Fitting an antibody to an EF-hand domain-containing protein

How does an antibody grip a surface where oily and charged side chains lie close together? This site on an EF-hand domain-containing protein from Streptomycetaceae mixes leucines, valines and a tryptophan with arginines, glutamates and a lysine. Burying hydrocarbon is generally rewarding, but stripping water from a charge is costly unless a partner takes its place.

The target sequence is MTGEAERLLARVVQTCHGYPSQWDAWTVGGLYLFLHYRHGEGTVEHHPGPDIDTWTADSWNEGRSKLLARWDDGTSDGAISLSDFLGAAGLELAPGASIT

The starting antibody Fv is VH: EVQLVQSGAEVKKPGSSVKVSCKASGYNITLYIMHWVRQAPGQGLEWIGEILSGFDYTNYNQKFKDRATLTVDKSTSTAYMELSSLRSEDTAVYYCAREFHDRESGNGLDIWGQGTLVTVSS VL: DIQMTQSPSSVSASVGDRVTITCKASQGISNLLAWYQQKPGKSPKLLIYAASTLQSGVPSRFSDSGSGTDFTLTISSLQPEDFATYFCQQDYGTPSTFGGGTKVEIK

Backbone model:
């Protein structure tokens, strides 16, 4: 999946450095994505609405998010690089994407 | 100019199926969640489901889960809603609507199709 | 399902009147509420989202207040083009649900 606009990210903000790996991201179309990796499991969720706060563990049990992708790499790892996360999720950075 | 243009009115018999089209222009249909909503005569709005085709994501109102199918044809920028096993109470105007997202300001259905009247009668 | 109870079901008003419409959710929905206007024979039109943000091109006489469960749409000075039916919508839970509507009629 390369060059497809629907999976290109325009902005990525790391929201947890260390464990678990966690980012806020927005596609080039402005769709907000919550990127999370813990215990070898990666997820990409769309969070509806204006809540800009970082997800807490309790938020995982709510029906407020839409699960767009999930994989398990068979490890117990608590962290992953952004590059490896995006590769596993089928996402890419758009040219000129903002990464902070 | 962003538009959603739906297929024309349909008259159907009970037990049959209908497939309503919704052609998007002026934006990339795969980047936004598309909702389907219906309105029976003189009634309020009822949510059928949603599709985000860029992620192969669909979610249905449990009421329609066994009868409704949402798809998108990327090559024609067209969303479809198919409803099977039609009954007279399915008589309604069916709408497609695009969801706009703003993380700081939330979401809403900012662009609607013109609606498709589906009449189910014997 | 989250039920959205909207009141009144109708209101008769004159041009220049202040009109208030309420919407109550059966559980907390944060600010994930939108308001729509629908004229006869037309599709709904988004007015307000996130329980406070006016959609582009919507006149400032429309406003919203509330959060959690209780929300209010206000039209501060009713204009001739505002005679329509108004709906609230929550998109906090699945299924997304709408209020039953409030018809604003000329007195």
């Amino acid at each position: 999946m390369t060059g497809e606009a629907e999976r290109l990210l325009a902005r990525v903000v790391q929201t947890c450095h260390g464990y678990p790996s966690q980012w806020d991201a927005w596609t080039v179309g402005g769709l907000y994505l919550f990127l999370h990796y813990r215990h070898g499991e990666g997820t990409v969720e769309h969070h509806p609405g204006p809540d800009i706060d970082t997800w807490t563990a309790d938020s995982w049990n709510e029906g407020r998010s839409k699960l767009l992708a999930r994989w398990d790499d068979g490890t117990s790892d608590g962290a992953i690089s952004l590059s490896d996360f995006l590769g596993a999720a089928g996402l890419e950075l758009a040219p000129g994407a903002s990464i902070t | 100019e962003v538009q959603l243009v739906q297929s024309g009115a349909e008259v159907k018999k009970p037990g049959s199926s209908v497939k309503v089209s919704c052609k998007a222009s002026g934006y990339n249909i795969t980047l936004y969640i598309m909702h389907w909503v219906r309105q029976a005569p003189g009634q309020g709005l009822e949510w059928i489901g949603e599709i985000l085709s860029g992620f192969d994501y669909t979610n249905y109102n449990q009421k329609f889960k066994d009868r409704a199918t949402l798809t998108v044809d990327k090559s024609t920028s067209t969303a479809y809603m198919e409803l099977s096993s039609l009954r007279s109470e399915d008589t309604a105007v069916y709408y497609c609507a695009r969801e706009f997202h703003d993380r700081e300001s939330g979401n809403g259905l900012d662009i609607w199709g013109q609606g498709t009247l589906v009449t189910v009668s014997s | 399902d989250i039920q959205m109870t909207q009141s009144p079901s109708s209101v008769s008003a004159s041009v220049g009147d202040r009109v208030t419409i309420t919407c109550k959710a059966s559980q907390g929905i944060s600010n994930l509420l939108a308001w729509y206007q629908q004229k006869p024979g037309k599709s709904p039109k988004l007015l307000i989202y996130a329980a406070s943000t006016l959609q582009s091109g919507v006149p400032s006489r429309f406003s919203d207040s509330g959060s959690g469960t209780d929300f209010t749409l206000t039209i501060s000075s009713l204009q001739p083009e505002d005679f329509a039916t108004y709906f609230c919508q929550q998109d906090y839970g699945t299924p997304s649900t709408f209020g039953g509507g409030t018809k604003v009629e000329i007195k």

Numbering runs sequentially along each chain. Antibody residues are marked heavy or light, and each step is compared with the parent, the best design so far. All structures and binding effects here come from a model, and none is an experimental measurement.

What happens when heavy R103->E reverses a charge in CDR-H3? Predicted affinity rises sharply, and this variant becomes the parent. The arginine rested against target W26. Glutamate keeps that contact and adds a salt bridge to target R11, so the gain probably comes from offering a nearby positive charge a negative partner. Elsewhere, heavy T30 loses its hydrogen bond to target E6.

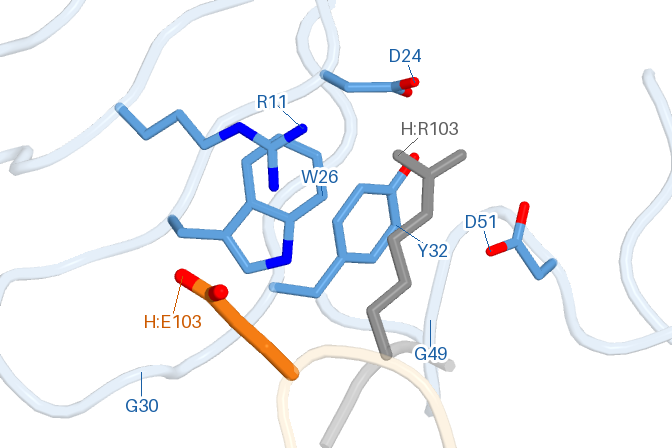
Heavy R103->E, with the old side chain gray, the new one orange, and target residues, including R11 and W26, blue. Here and below, any dashes link polar atoms that lie close in one sampled model; a bond that most other predictions lack is treated as absent in the text.

How does the design fare with two phenylalanines, heavy I33->F in CDR-H1 and heavy Y57->F in CDR-H2? It is expected to be a stronger binder, and both replacements are carried forward. Isoleucine only grazed target L31, H46 and K66, whereas the larger ring settles against all three. Heavy position 57 sheds its hydroxyl and still lies against target K66 and L68. Better filling at heavy position 33 is a plausible cause, but the two effects cannot be separated.

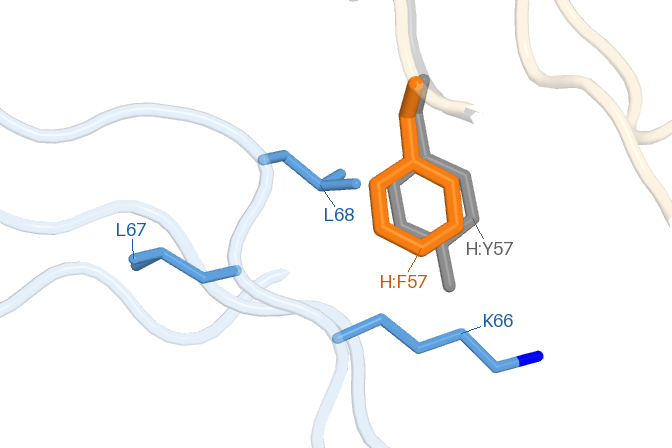
Heavy Y57->F beside target K66, L67 and L68.

What if heavy Y32->S and heavy F33->N put small polar groups in CDR-H1? The calculation strongly disfavors the pair, so the parent stays. Serine gives up the tyrosine's contact with target G29, and asparagine only brushes target L31 and H46. Heavy L52 also leaves target L31. A new salt bridge from heavy D56 to target R7 apparently cannot repay so much lost packing.

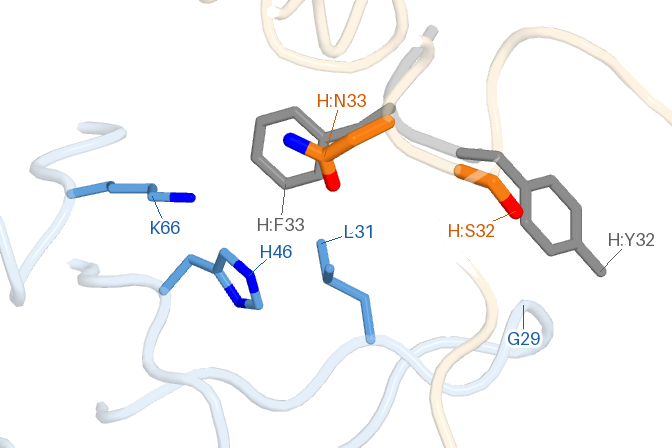
Heavy Y32->S and F33->N with target G29, L31, H46 and K66.

Does it matter if heavy F55->L trades a ring for a branched hydrocarbon in CDR-H2? By the model, this variant is far less likely to bind. Phenylalanine lay against target R7, L68 and L91, while the leucine variant cannot be placed reliably. Its contacts are therefore unknown, though the result suggests that greasiness alone is not enough here.

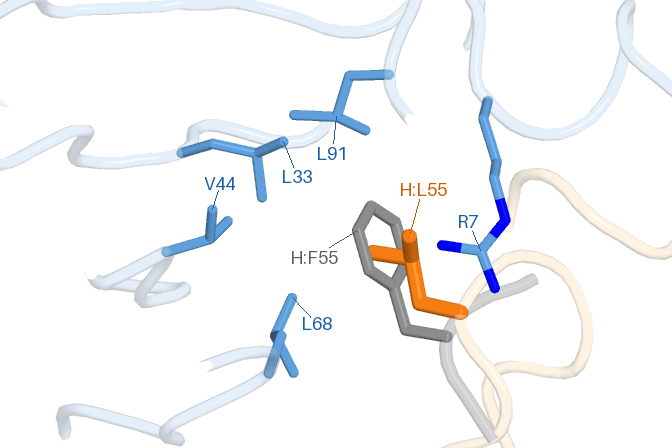
Heavy F55->L near target R7, L68 and L91.

What do two tyrosines in that loop do, heavy G54->Y and heavy F55->Y? The predicted effect is strongly negative. Glycine made a backbone hydrogen bond to target R7. Heavy Y54 instead meets target L8 and hydrogen-bonds to the backbone of target G90, while heavy Y55 leaves target R7 and bonds to the backbone of target A89. The antibody shifts, losing packing on target E6, V28 and L31. The new bonds seem to come at the expense of the wider fit.

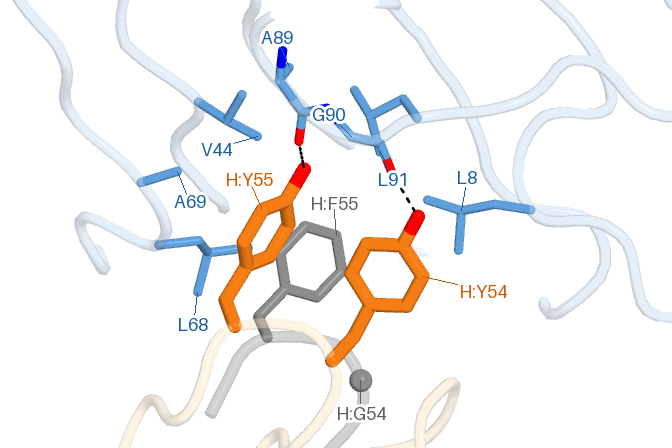
Heavy G54->Y and F55->Y among target L8, L68, A89, G90 and L91.

How does CDR-H2 respond to heavy S53->P? Predicted affinity falls. Serine scarcely reached target E6, proline has no lasting contact, and heavy L31 picks up target G29. These small changes do not explain the loss, although proline's restricted backbone may suit the loop poorly.

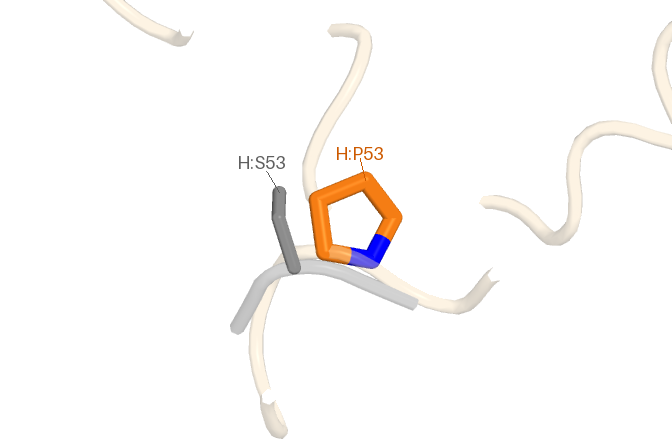
Heavy S53->P, with no target residue near enough to draw.

What comes of adding a positive charge to CDR-H1 with heavy L31->K? The result is expected to be a much weaker binder. Leucine touched target E6 and V28, but lysine keeps only the first, and no salt bridge appears. Losing the hydrophobic contact with the valine may be the cost. A nearby opposite charge does not guarantee an ion pair.

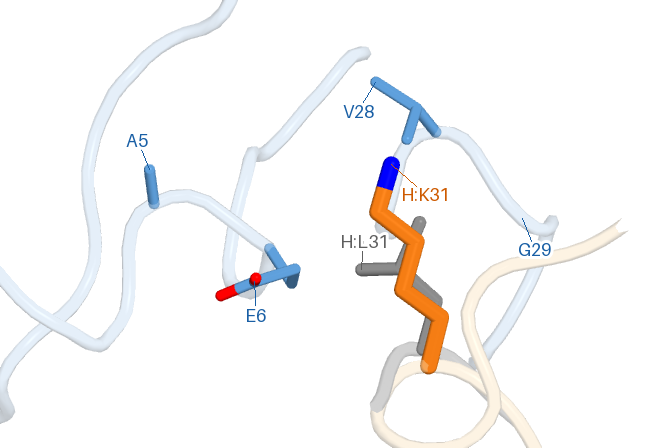
Heavy L31->K near target A5, E6, V28 and G29.

And if the same position takes an aromatic ring, heavy L31->Y? The calculation favors this replacement, and it joins the parent. Tyrosine preserves the contacts with target E6 and V28 and adds a hydrogen bond to the backbone of target A5. Elsewhere, heavy N28 gains a hydrogen bond to target E4, and heavy L52 loses touch with target L31. The ring probably does leucine's job while its hydroxyl supplies a polar anchor.

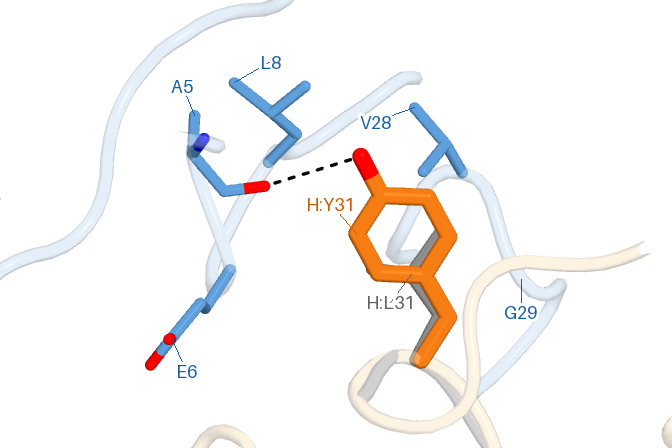
Heavy L31->Y beside target A5, E6 and V28.

What happens when heavy Y31->S keeps a hydroxyl on a shorter side chain? Predicted affinity drops steeply. Serine makes only glancing contact with target E6, without the bond to target A5 or the packing on target V28. A hydroxyl seems of little use here without the ring's reach and bulk.

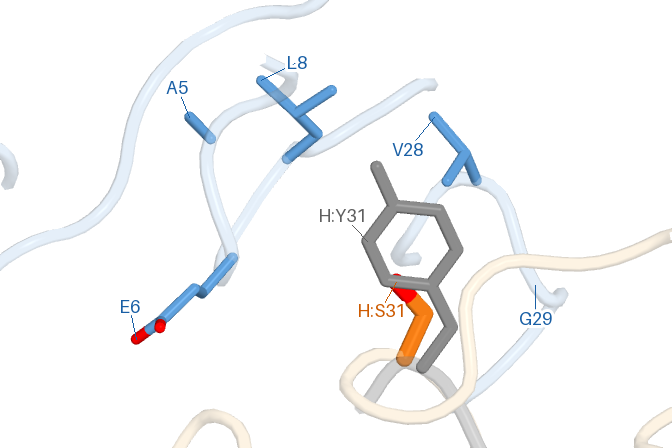
Heavy Y31->S with target A5, E6 and V28.

What about moving a negative charge, with heavy Y31->E in CDR-H1 and heavy E99->S in CDR-H3? The model rates this variant less likely to bind. Glutamate still reaches target V28, but the contacts with target A5 and E6 go, as does the bond from heavy N28 to target E4. Heavy position 99 has no stable target contact in either form. That points toward the missing tyrosine, though an effect within the antibody remains possible.

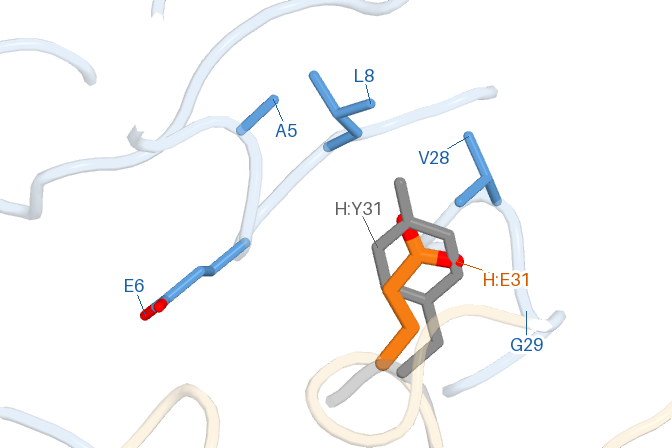
Heavy Y31->E near target A5, E6 and V28.

How do heavy N28->H in CDR-H1 and heavy F55->Q in CDR-H2 fare together? They are heavily disfavored by the calculation. In the parent, the asparagine bonds to target E4 and the ring covers target R7, L68 and L91. The variant has no trustworthy modelled position. A polar amide may be a poor match for those leucines, but neither replacement is tested alone.

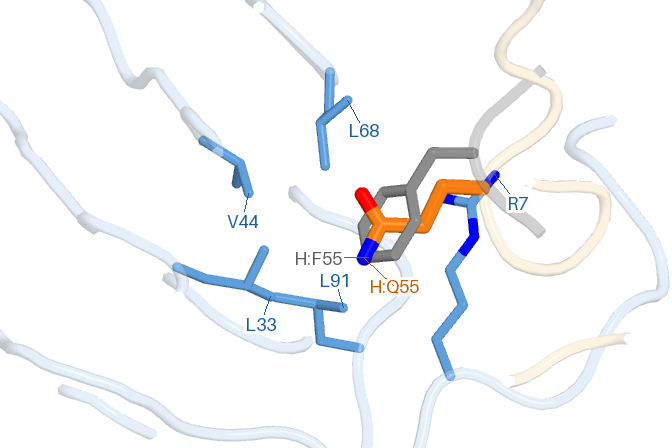
Heavy F55->Q near target R7, L68 and L91.

What follows from heavy F33->Q in CDR-H1 together with heavy H101->S in CDR-H3? The predicted effect is large and negative. Of the phenylalanine's partners, target L31, H46 and K66, glutamine only skims the first. Serine reduces the histidine's packing on target G30 and L31 to a faint touch. Both rings helped cover target L31, so uncovering it is a likely cause.

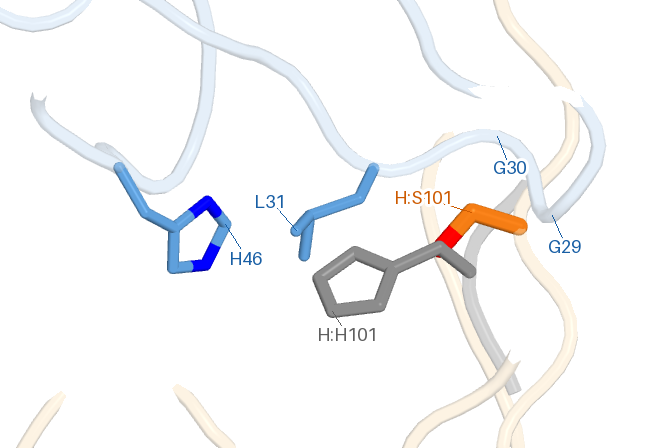
Heavy H101->S with target G29, G30, L31 and H46.

What if heavy S53->P is paired with light L32->Y in CDR-L1? This design is expected to be a weaker binder. Tyrosine keeps the leucine's contact with target P48 and adds a hydrogen bond to its backbone, while proline, like serine, hardly reaches target E6. Proline was also unfavorable by itself in an earlier parent, so it may be responsible, and the tyrosine's own worth remains open.

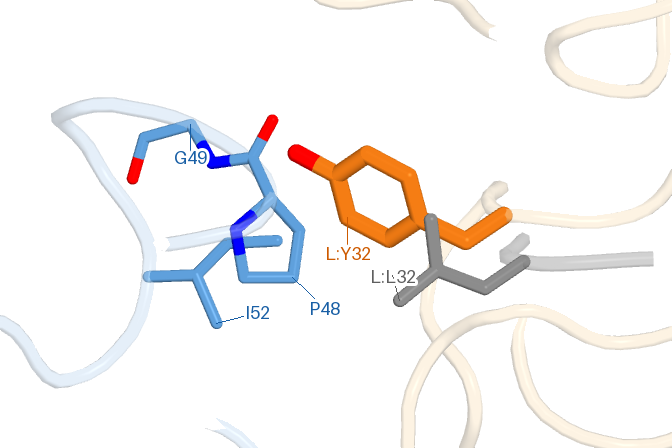
Light L32->Y beside target P48, G49 and I52.

How does an acid fare in CDR-H2, as heavy F55->D? Binding becomes far less likely, by the model, and no dependable pose emerges. Aspartate could in principle pair with target R7, but the ring also covered target L68 and L91. A short, charged side chain presumably serves those leucines poorly.

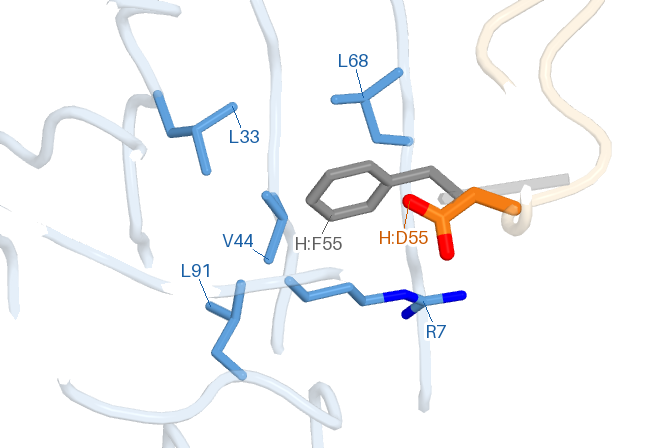
Heavy F55->D, laid onto the parent's pose, near target R7, L68 and L91.

What is the effect of two nonpolar replacements, heavy Y32->F and heavy F55->M? Predicted affinity falls a long way. Heavy F32 still touches target G29, and methionine keeps target R7, L68 and L91 while adding V44. Yet the antibody moves, and heavy H101 loses target G30. Perhaps a flexible chain can reach the same neighbors without seating the loop as a flat ring does.

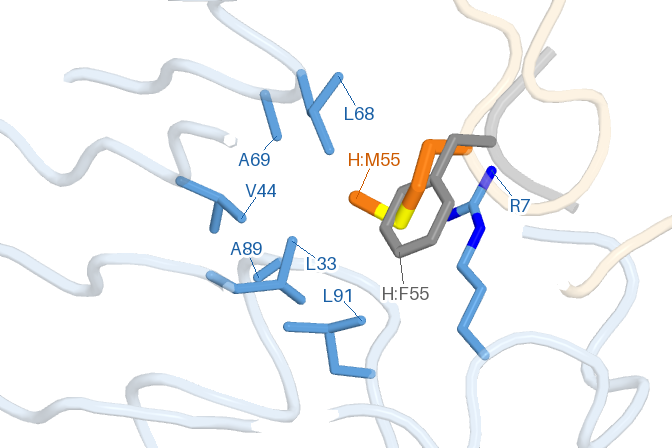
Heavy F55->M among target R7, V44, L68 and L91.

What does heavy Y32->F do by itself? Predicted affinity is about unchanged, and the parent is kept. Either ring rests on target G29, so the hydroxyl appears dispensable, and methionine was probably the main trouble in the previous step. The bond from heavy N28 to target E4 disappears here too, suggesting that it contributes little.

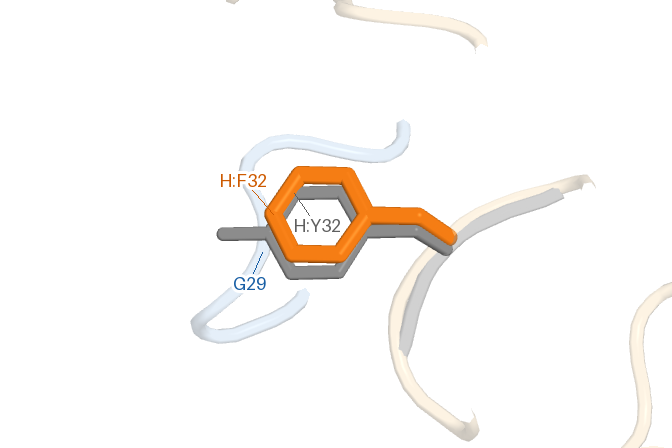
Heavy Y32->F beside target G29.

What happens when heavy G54->H adds a side chain to CDR-H2? The calculation strongly disfavors it. In place of glycine's backbone bond to target R7, histidine contacts target L8 and bonds to the backbone of target G90. The pose changes, with heavy T30 leaving target E6 and heavy Y31 losing its bond to target A5. The variant with tyrosine here also shifted, so bulk at this position probably displaces the antibody.

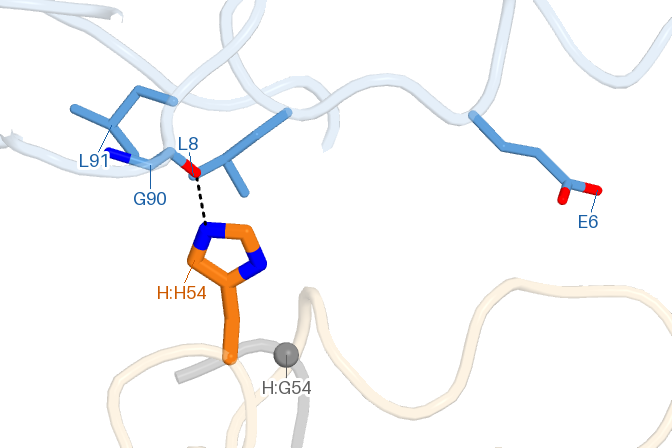
Heavy G54->H with target E6, L8, G90 and L91.

The best design overall carries heavy L31->Y, I33->F, Y57->F and R103->E. It is expected to be a much stronger binder than the start, and its interface is modelled with confidence.

Its sequence is VH: EVQLVQSGAEVKKPGSSVKVSCKASGYNITYYFMHWVRQAPGQGLEWIGEILSGFDFTNYNQKFKDRATLTVDKSTSTAYMELSSLRSEDTAVYYCAREFHDEESGNGLDIWGQGTLVTVSS VL: DIQMTQSPSSVSASVGDRVTITCKASQGISNLLAWYQQKPGKSPKLLIYAASTLQSGVPSRFSDSGSGTDFTLTISSLQPEDFATYFCQQDYGTPSTFGGGTKVEIK

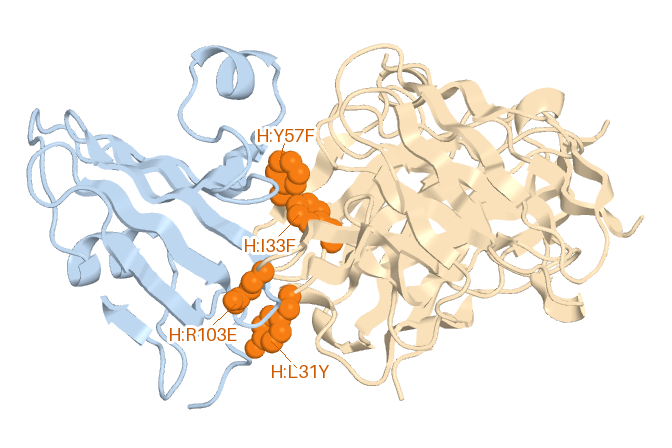
The final complex, with the target pale blue, the antibody pale orange, and side chains that differ from the start as orange spheres.

What, then, does this target want? The predictions favor heavy-chain aromatic rings over its hydrophobic patches: heavy F55 on target R7, L68 and L91, heavy F33 on target L31, H46 and K66, and heavy F57 along target K66 to L68. At heavy position 31 they prefer tyrosine, which both packs and hydrogen-bonds, while heavy position 32 accepts tyrosine or phenylalanine. Heavy H101 helps cover target L31.

Around these rings, the model pairs heavy E50 with target K66 and heavy framework K74 with target E6. It much prefers glutamate to arginine at heavy position 103, although the salt bridge to target R11 is not evident in the final complex. The predictions argue against bulk at heavy G54, proline at heavy S53, small polar substitutes for the packing rings, and giving up heavy F55. An extra hydrogen bond appears worthwhile only when the surrounding fit survives.